# An antibody Fv against the WRN HRDC domain

The binder covers a short loop and neighbouring helical surfaces on the HRDC domain of mouse WRN, a bifunctional exonuclease and helicase. The patch combines hydrophobic side chains with lysines, an asparagine and an aspartate.

Target: LDARTGLYARLVEARQKHANKMDVPPAILATNKVLLDMAKMRPTTVENMKQIDGVSEGKAALLAPLLEVIKHFCQVTSVQ

Starting design: VH: EVQLVQSGAEVKKPGESLKISCKGSGYASTIRQVGWVRQMPGKGLEWMGIIFRELDYTRYSPSFQGQVTISADKSITTAYLQWSSLKASDTAMYYCARNLNPSGREKAHWGQGTLVTVSS VL: DIVMTQTPLSSPVTLGQPASISCRSSQSLLDDDGINLLYWLQQRPGQPPRLLIYEASNRASGVPDRFSGSGAGTDFTLKISRVEAEDVGVYYCMQRLQRTRTFGGGTKVEIK

The predicted pose of the binder on its target:
Amino acid sequence: LDARTGLYARLVEARQKHANKMDVPPAILATNKVLLDMAKMRPTTVENMKQIDGVSEGKAALLAPLLEVIKHFCQVTSVQ
Amino acid sequence: EVQLVQSGAEVKKPGESLKISCKGSGYASTIRQVGWVRQMPGKGLEWMGIIFRELDYTRYSPSFQGQVTISADKSITTAYLQWSSLKASDTAMYYCARNLNPSGREKAHWGQGTLVTVSS
Amino acid sequence: DIVMTQTPLSSPVTLGQPASISCRSSQSLLDDDGINLLYWLQQRPGQPPRLLIYEASNRASGVPDRFSGSGAGTDFTLKISRVEAEDVGVYYCMQRLQRTRTFGGGTKVEIK
Repeated sequence: LDARTGLYARLVEARQKHANKMDVPPAILATNKVLLDMAKMRPTTVENMKQIDGVSEGKAALLAPLLEVIKHFCQVTSVQ
Repeated sequence: EVQLVQSGAEVKKPGESLKISCKGSGYASTIRQVGWVRQMPGKGLEWMGIIFRELDYTRYSPSFQGQVTISADKSITTAYLQWSSLKASDTAMYYCARNLNPSGREKAHWGQGTLVTVSS
Repeated sequence: DIVMTQTPLSSPVTLGQPASISCRSSQSLLDDDGINLLYWLQQRPGQPPRLLIYEASNRASGVPDRFSGSGAGTDFTLKISRVEAEDVGVYYCMQRLQRTRTFGGGTKVEIK
């Protein structure tokens, strides 16, 4: 429960950074619902990310930096 | 190599419509974001707006909101800048520019410019 | 929006001598990662702009090492260590911290 909340918060931060670099509003890149679904599902591939409602093929490729956040979070929480 | 190729120079009268284009060639990564920049004769650069077709996102600088329309085709290889009714003050060089940002793999590309002359 | 102020407006320079161009922003250009989102463009006469320096201090591909960028926050400098004839043109700083990009007014570099 706390770990899921922690991942969501990190995804929100990553969305902000990535959206700023892409010069778009954060919600345009990914809605809060998409981020919540990512925190729950924890996809680690673009193919798995496409299973989330609201994530098209093109958007899934754009969200790839968020996959790295998920991978890192899962590594840190499962080791030591 | 990525190139942005713009449509040719235009000579128009006030009140006429115009649509100019910016076509990307090379890698598909060149289509993530396309911006338009105006340069009036003897003046500096002005950011007009951007389109990010994959996100259905278009944003205009406040000075250009309602003055022009920025669009792109479904293949996301060509971006457009258009006026419904040109004014003499629209006389300028117009550049398209691709994604000056991000992540290090992509780099900025500028079209060669389209000169638009509006005069009676 | 972020206002970008360049000085000087014109920089006549003797061939082979250095040139220095200042750009000041109305607010800090540091992003959350500590990266200054400040860019330098060169526009040679009759040509489109091209990128010289990205993120304040990094030279773009193909840009000679006589060009260097420095500064942080609100104060940035572009230097040309030894001006050559092909360096004639107008130089612009640009910020992209905000979603609406803004440019400085430009600095014309010309040979005396």

Structures and outcomes alike come from computation, not experiment. H: and L: mark the binder's heavy and light chains, each numbered sequentially; unprefixed residues are the target's. Each step starts from the reference, the best design so far.

## Step 1: leucine in place of H:Ile31, lysine in place of H:Gln33

Should both swaps be made, predicted recognition improves slightly, and they enter the reference. Lysine hydrogen-bonds to the Met22 backbone just as glutamine does, and neither residue at H:31 makes steady contact, so the contacts leave the gain unexplained.

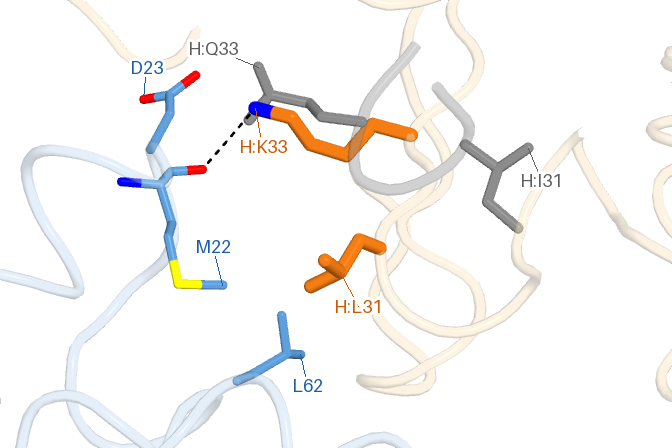
H:Lys33 and H:Leu31 with Met22, Asp23 and Leu62; old side chains are gray, new ones orange and target residues blue. Only one of the repeated predictions is pictured each time, with dashes for its possible hydrogen bonds; the text goes by what most predictions agree on, which may be fewer bonds.

## Step 2: valine in place of H:Thr30 and H:Leu31, tyrosine in place of L:Asp33, proline in place of L:Arg99

Predicted binding is on par with the reference, which stays. L:Tyr33 gains packing against Asn20 while proline gives up arginine's contact with Pro25, so gains and losses may cancel.

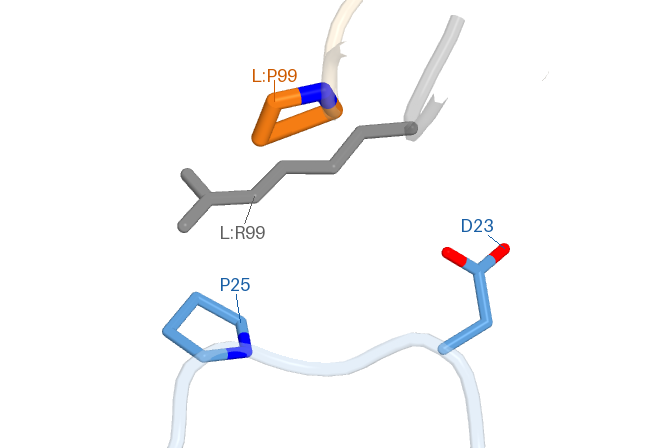
Proline in place of L:Arg99, with Asp23 and Pro25.

## Step 3: isoleucine in place of H:Leu31, leucine in place of H:Phe52, glutamate in place of L:Asp33, phenylalanine in place of L:Arg96

These swaps seem to hurt predicted binding and are dropped. The variant cannot be placed reliably on the target, so its contacts are unknown. Losing the H:Phe52 ring, which lies against Met22, Val24 and Leu62, is one possible cause.

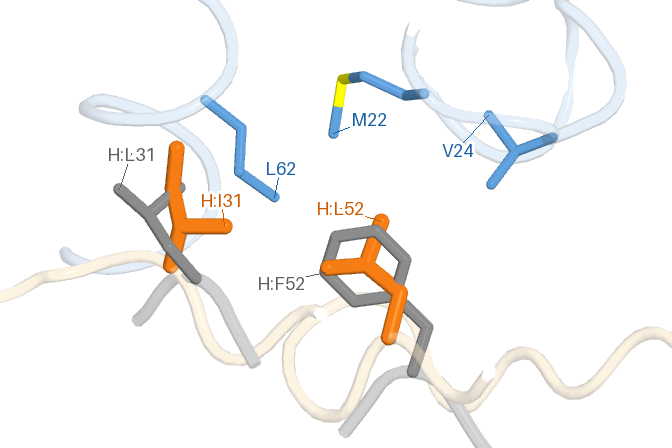
The swaps to H:Leu52 and H:Ile31, with Met22, Val24 and Leu62.

## Step 4: arginine in place of L:Leu97, histidine in place of L:Arg99 and L:Arg101

With these swaps, predicted recognition improves greatly, giving a new reference. Where L:Arg99 meets only Pro25, histidine fits against Asp23, Val24 and Pro25 and hydrogen-bonds to Asp23. L:His101 trades a salt bridge for another hydrogen bond to Asp23, while L:97 still has no steady contact. Compact polar rings plausibly suit this loop better than long arginines.

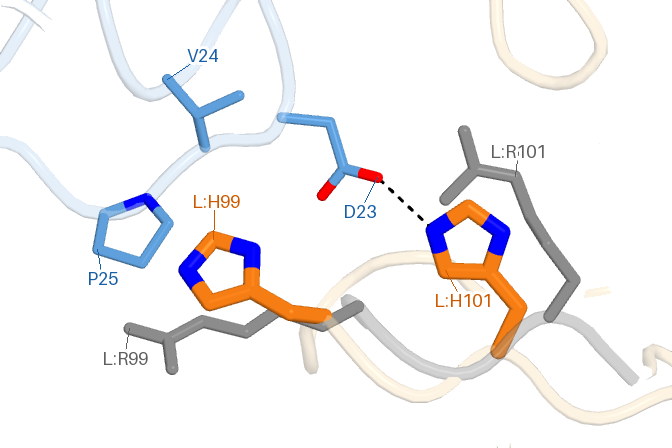
Histidine in place of L:Arg99 and L:Arg101, with Asp23, Val24 and Pro25.

## Step 5: phenylalanine in place of H:Ser29, serine in place of H:Thr30, glycine in place of H:Arg105, aspartate in place of L:Gln98

This set seems to do nothing for predicted binding and is left behind. None of the new residues holds the target steadily. Elsewhere, L:Arg96 gains contacts with Lys21 while L:His99 loses Pro25.

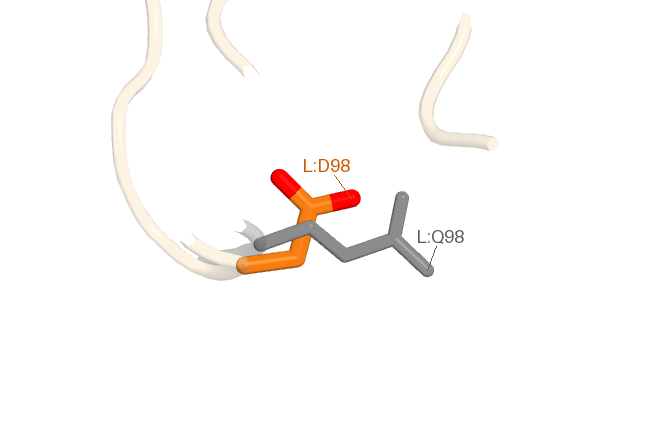
Aspartate in place of L:Gln98.

## Step 6: glutamine in place of H:Lys33, isoleucine in place of H:Thr58, serine in place of L:Asp33, tyrosine in place of L:His99

The variant is predicted to bind more loosely than the reference and is discarded. Tyrosine still covers Val24 and Pro25 but loses histidine's hold on Asp23, and glutamine here only grazes Met22. Either lost hydrogen bond could matter.

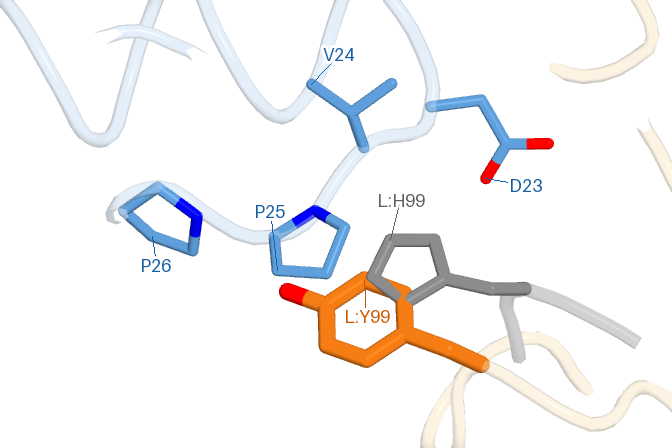
Tyrosine in place of L:His99, with Asp23, Val24, Pro25 and Pro26.

## Step 7: phenylalanine in place of H:Ser29, isoleucine in place of H:Val34, glycine in place of H:Arg105, glutamine in place of L:Asn36

Should these be made, predicted recognition improves slightly, and the reference takes all four. None contacts the target steadily, before or after. H:Lys33 gains a salt bridge to Asp23, suggesting an indirect effect.

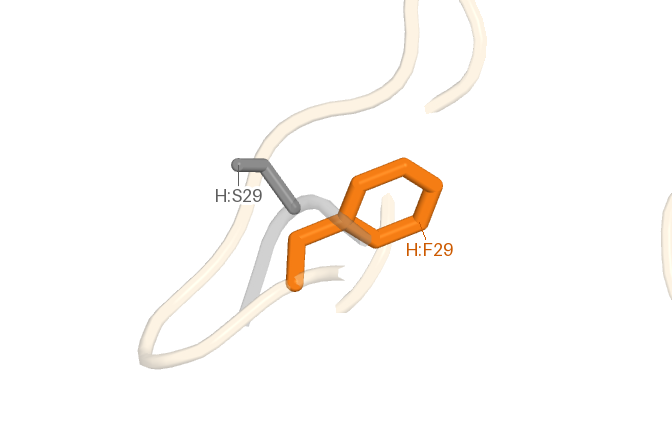
Phenylalanine in place of H:Ser29.

## Step 8: isoleucine in place of H:Thr58, serine in place of L:Asp32

Modelled binding roughly matches the reference, which stands. Serine adds a hydrogen bond to Asn20 that aspartate lacks, and H:Leu31 gains packing while H:Leu55 loses Lys59. Extra contacts need not mean a better design.

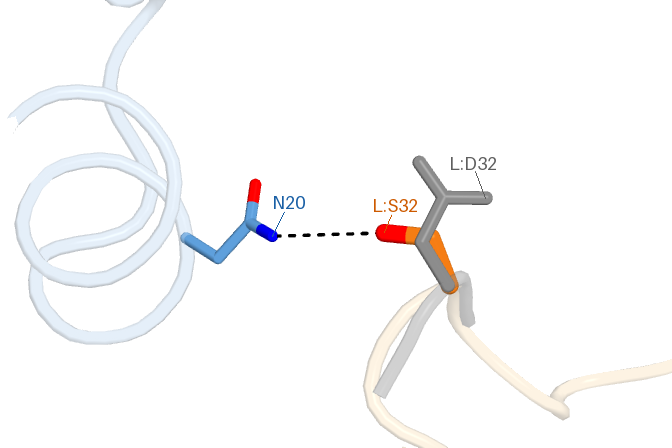
Serine in place of L:Asp32, with Asn20.

## Step 9: tyrosine in place of H:Arg32, methionine in place of H:Tyr57, phenylalanine in place of L:His101

These swaps seem to hurt predicted binding badly and are dropped. Methionine keeps Val24 and Ile28 but loses Pro25, and phenylalanine cannot replace histidine's hydrogen bond to Asp23. H:32 loses only a glancing contact with Leu62, so the other two are likelier causes.

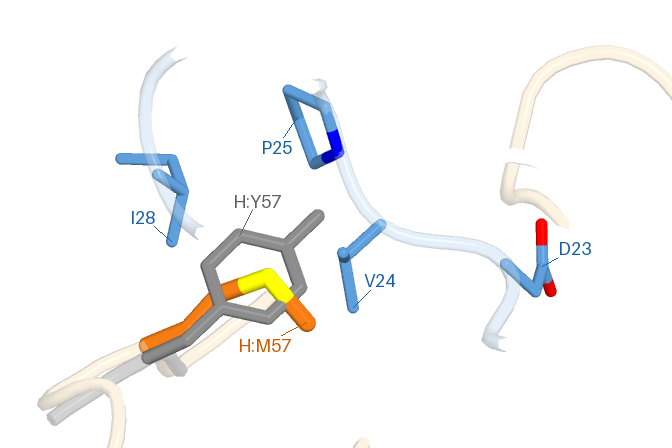
Methionine in place of H:Tyr57, with Asp23, Val24, Pro25 and Ile28.

## Step 10: histidine in place of L:Arg96, arginine in place of L:His99

With this pair, predicted recognition deteriorates, and the reference stays. L:His96 hydrogen-bonds to Asp23 but gives up arginine's salt bridge there and its bond to the Asn20 backbone. L:Arg99 again reaches only Pro25. Both losses may contribute.

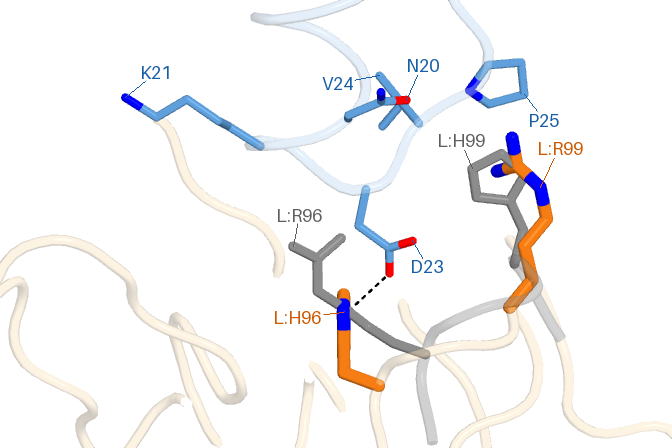
The swaps to L:His96 and L:Arg99, with Asn20, Asp23 and Pro25.

## Step 11: leucine in place of H:Asn101, aspartate in place of L:Gln98, proline in place of L:Thr100

Binding is expected to be looser than the reference's, so nothing carries forward. Leucine's nonpolar side chain cannot keep asparagine's hydrogen bond to Asp23, a plausible cause, since neither light-chain position makes steady contact.

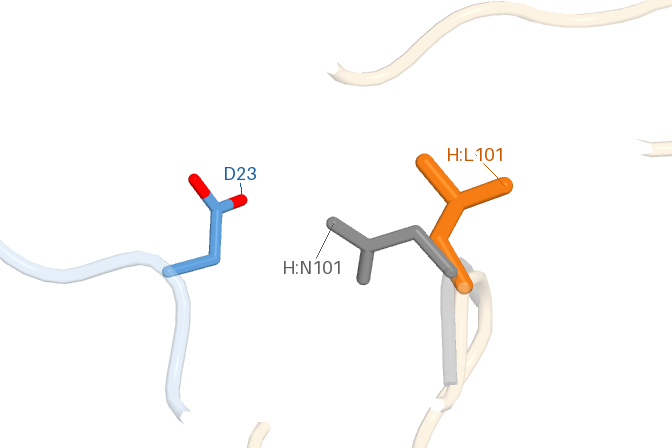
Leucine in place of H:Asn101, with Asp23.

## Step 12: tryptophan in place of H:Ser103, isoleucine in place of L:His99

The pair seems to hurt predicted binding severely and is discarded. Tryptophan rests against Lys21 as serine does, but isoleucine retains only Pro25. Asp23 loses hydrogen bonds from both L:99 and H:Asn101, probably leaving its carboxylate less well satisfied.

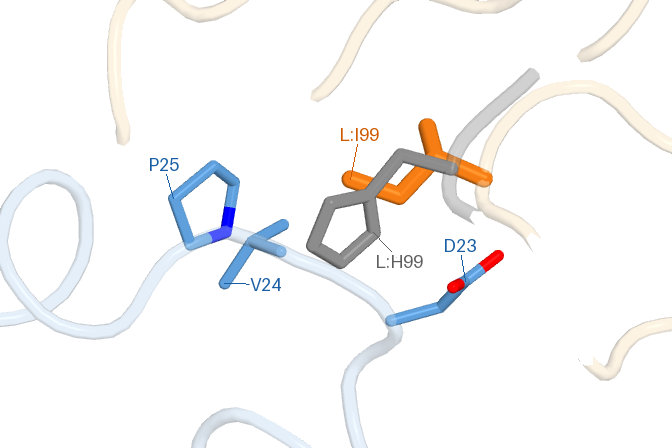
Isoleucine in place of L:His99, with Asp23, Val24 and Pro25.

## Step 13: histidine in place of H:Arg32, serine in place of H:Ala108, asparagine in place of L:Asp31, arginine in place of L:His101

Should these be made, predicted recognition deteriorates, so none is kept. L:Arg101 replaces histidine's hydrogen bond with a salt bridge to Asp23, while H:Lys33 loses its own, perhaps through competition between the cations. The other new residues make no steady contact.

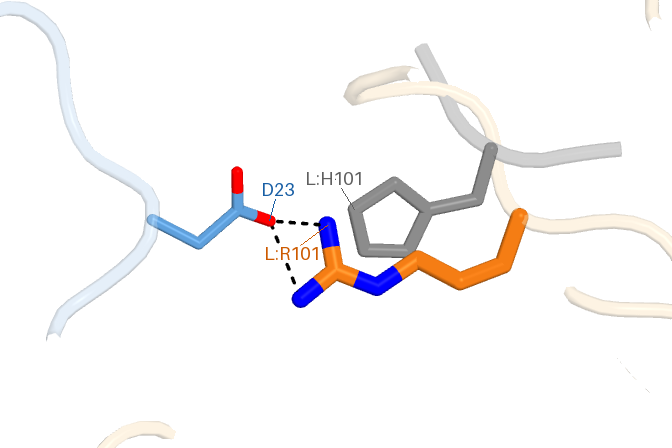
Arginine in place of L:His101, with Asp23.

## Step 14: leucine in place of H:Lys33, aspartate in place of L:Gln98, proline in place of L:Thr100, arginine in place of L:His101

Predicted binding is about level with the reference, which is retained. Leucine exchanges lysine's polar bonds for packing against Asp23 and Val24, and L:Arg101 again pairs with Asp23. Arginine may be better tolerated with the lysine gone, though no variant isolates this.

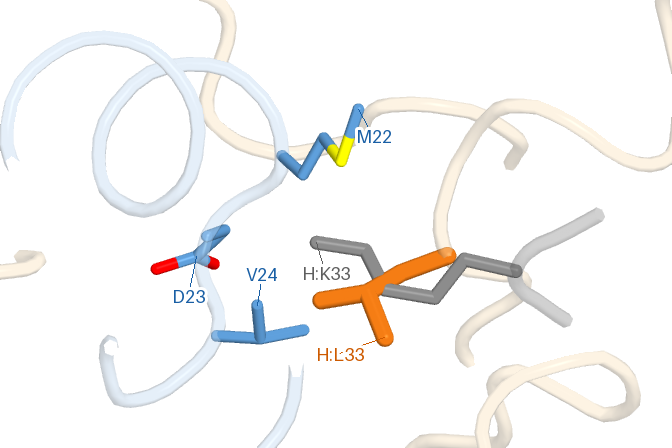
Leucine in place of H:Lys33, with Met22, Asp23 and Val24.

## What this target wants

The best design is that of step 7, which also carries the swaps of steps 1 and 4. It is predicted to bind far better than the start, with moderate confidence in the modelled interface.

Final design: VH: EVQLVQSGAEVKKPGESLKISCKGSGYAFTLRKIGWVRQMPGKGLEWMGIIFRELDYTRYSPSFQGQVTISADKSITTAYLQWSSLKASDTAMYYCARNLNPSGGEKAHWGQGTLVTVSS VL: DIVMTQTPLSSPVTLGQPASISCRSSQSLLDDDGIQLLYWLQQRPGQPPRLLIYEASNRASGVPDRFSGSGAGTDFTLKISRVEAEDVGVYYCMQRRQHTHTFGGGTKVEIK

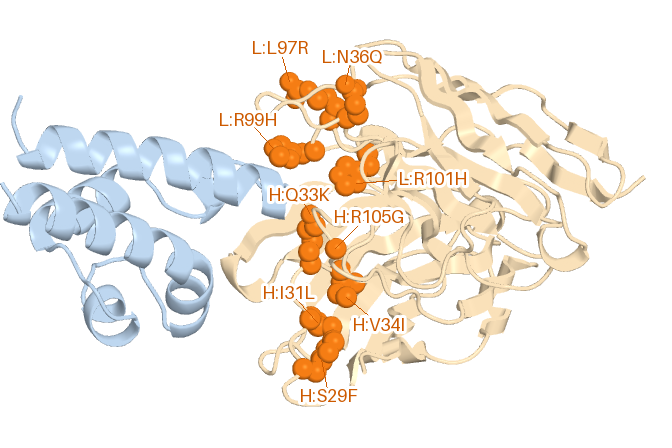
The final complex, target pale blue and binder pale orange, with side chains changed from the start as orange spheres.

The predictions favor surrounding Asp23 with hydrogen-bond donors: L:His99, L:His101 and H:Asn101, plus the cations H:Lys33 and L:Arg96, which also reach the backbones of Met22 and Asn20, respectively. Alongside, aromatic H:Phe52 and H:Tyr57 and aliphatic H:Leu55 cover the hydrophobic surface around Val24, Ile28 and Leu62.

They disfavor nonpolar side chains at H:101 or L:101, losing the rings at H:52 or H:57, and replacing L:Arg96 or L:His99, although each lesson rests on combined swaps. The most consistent preference is for histidine at L:99, the only residue tried there that both packs along the loop and hydrogen-bonds to Asp23.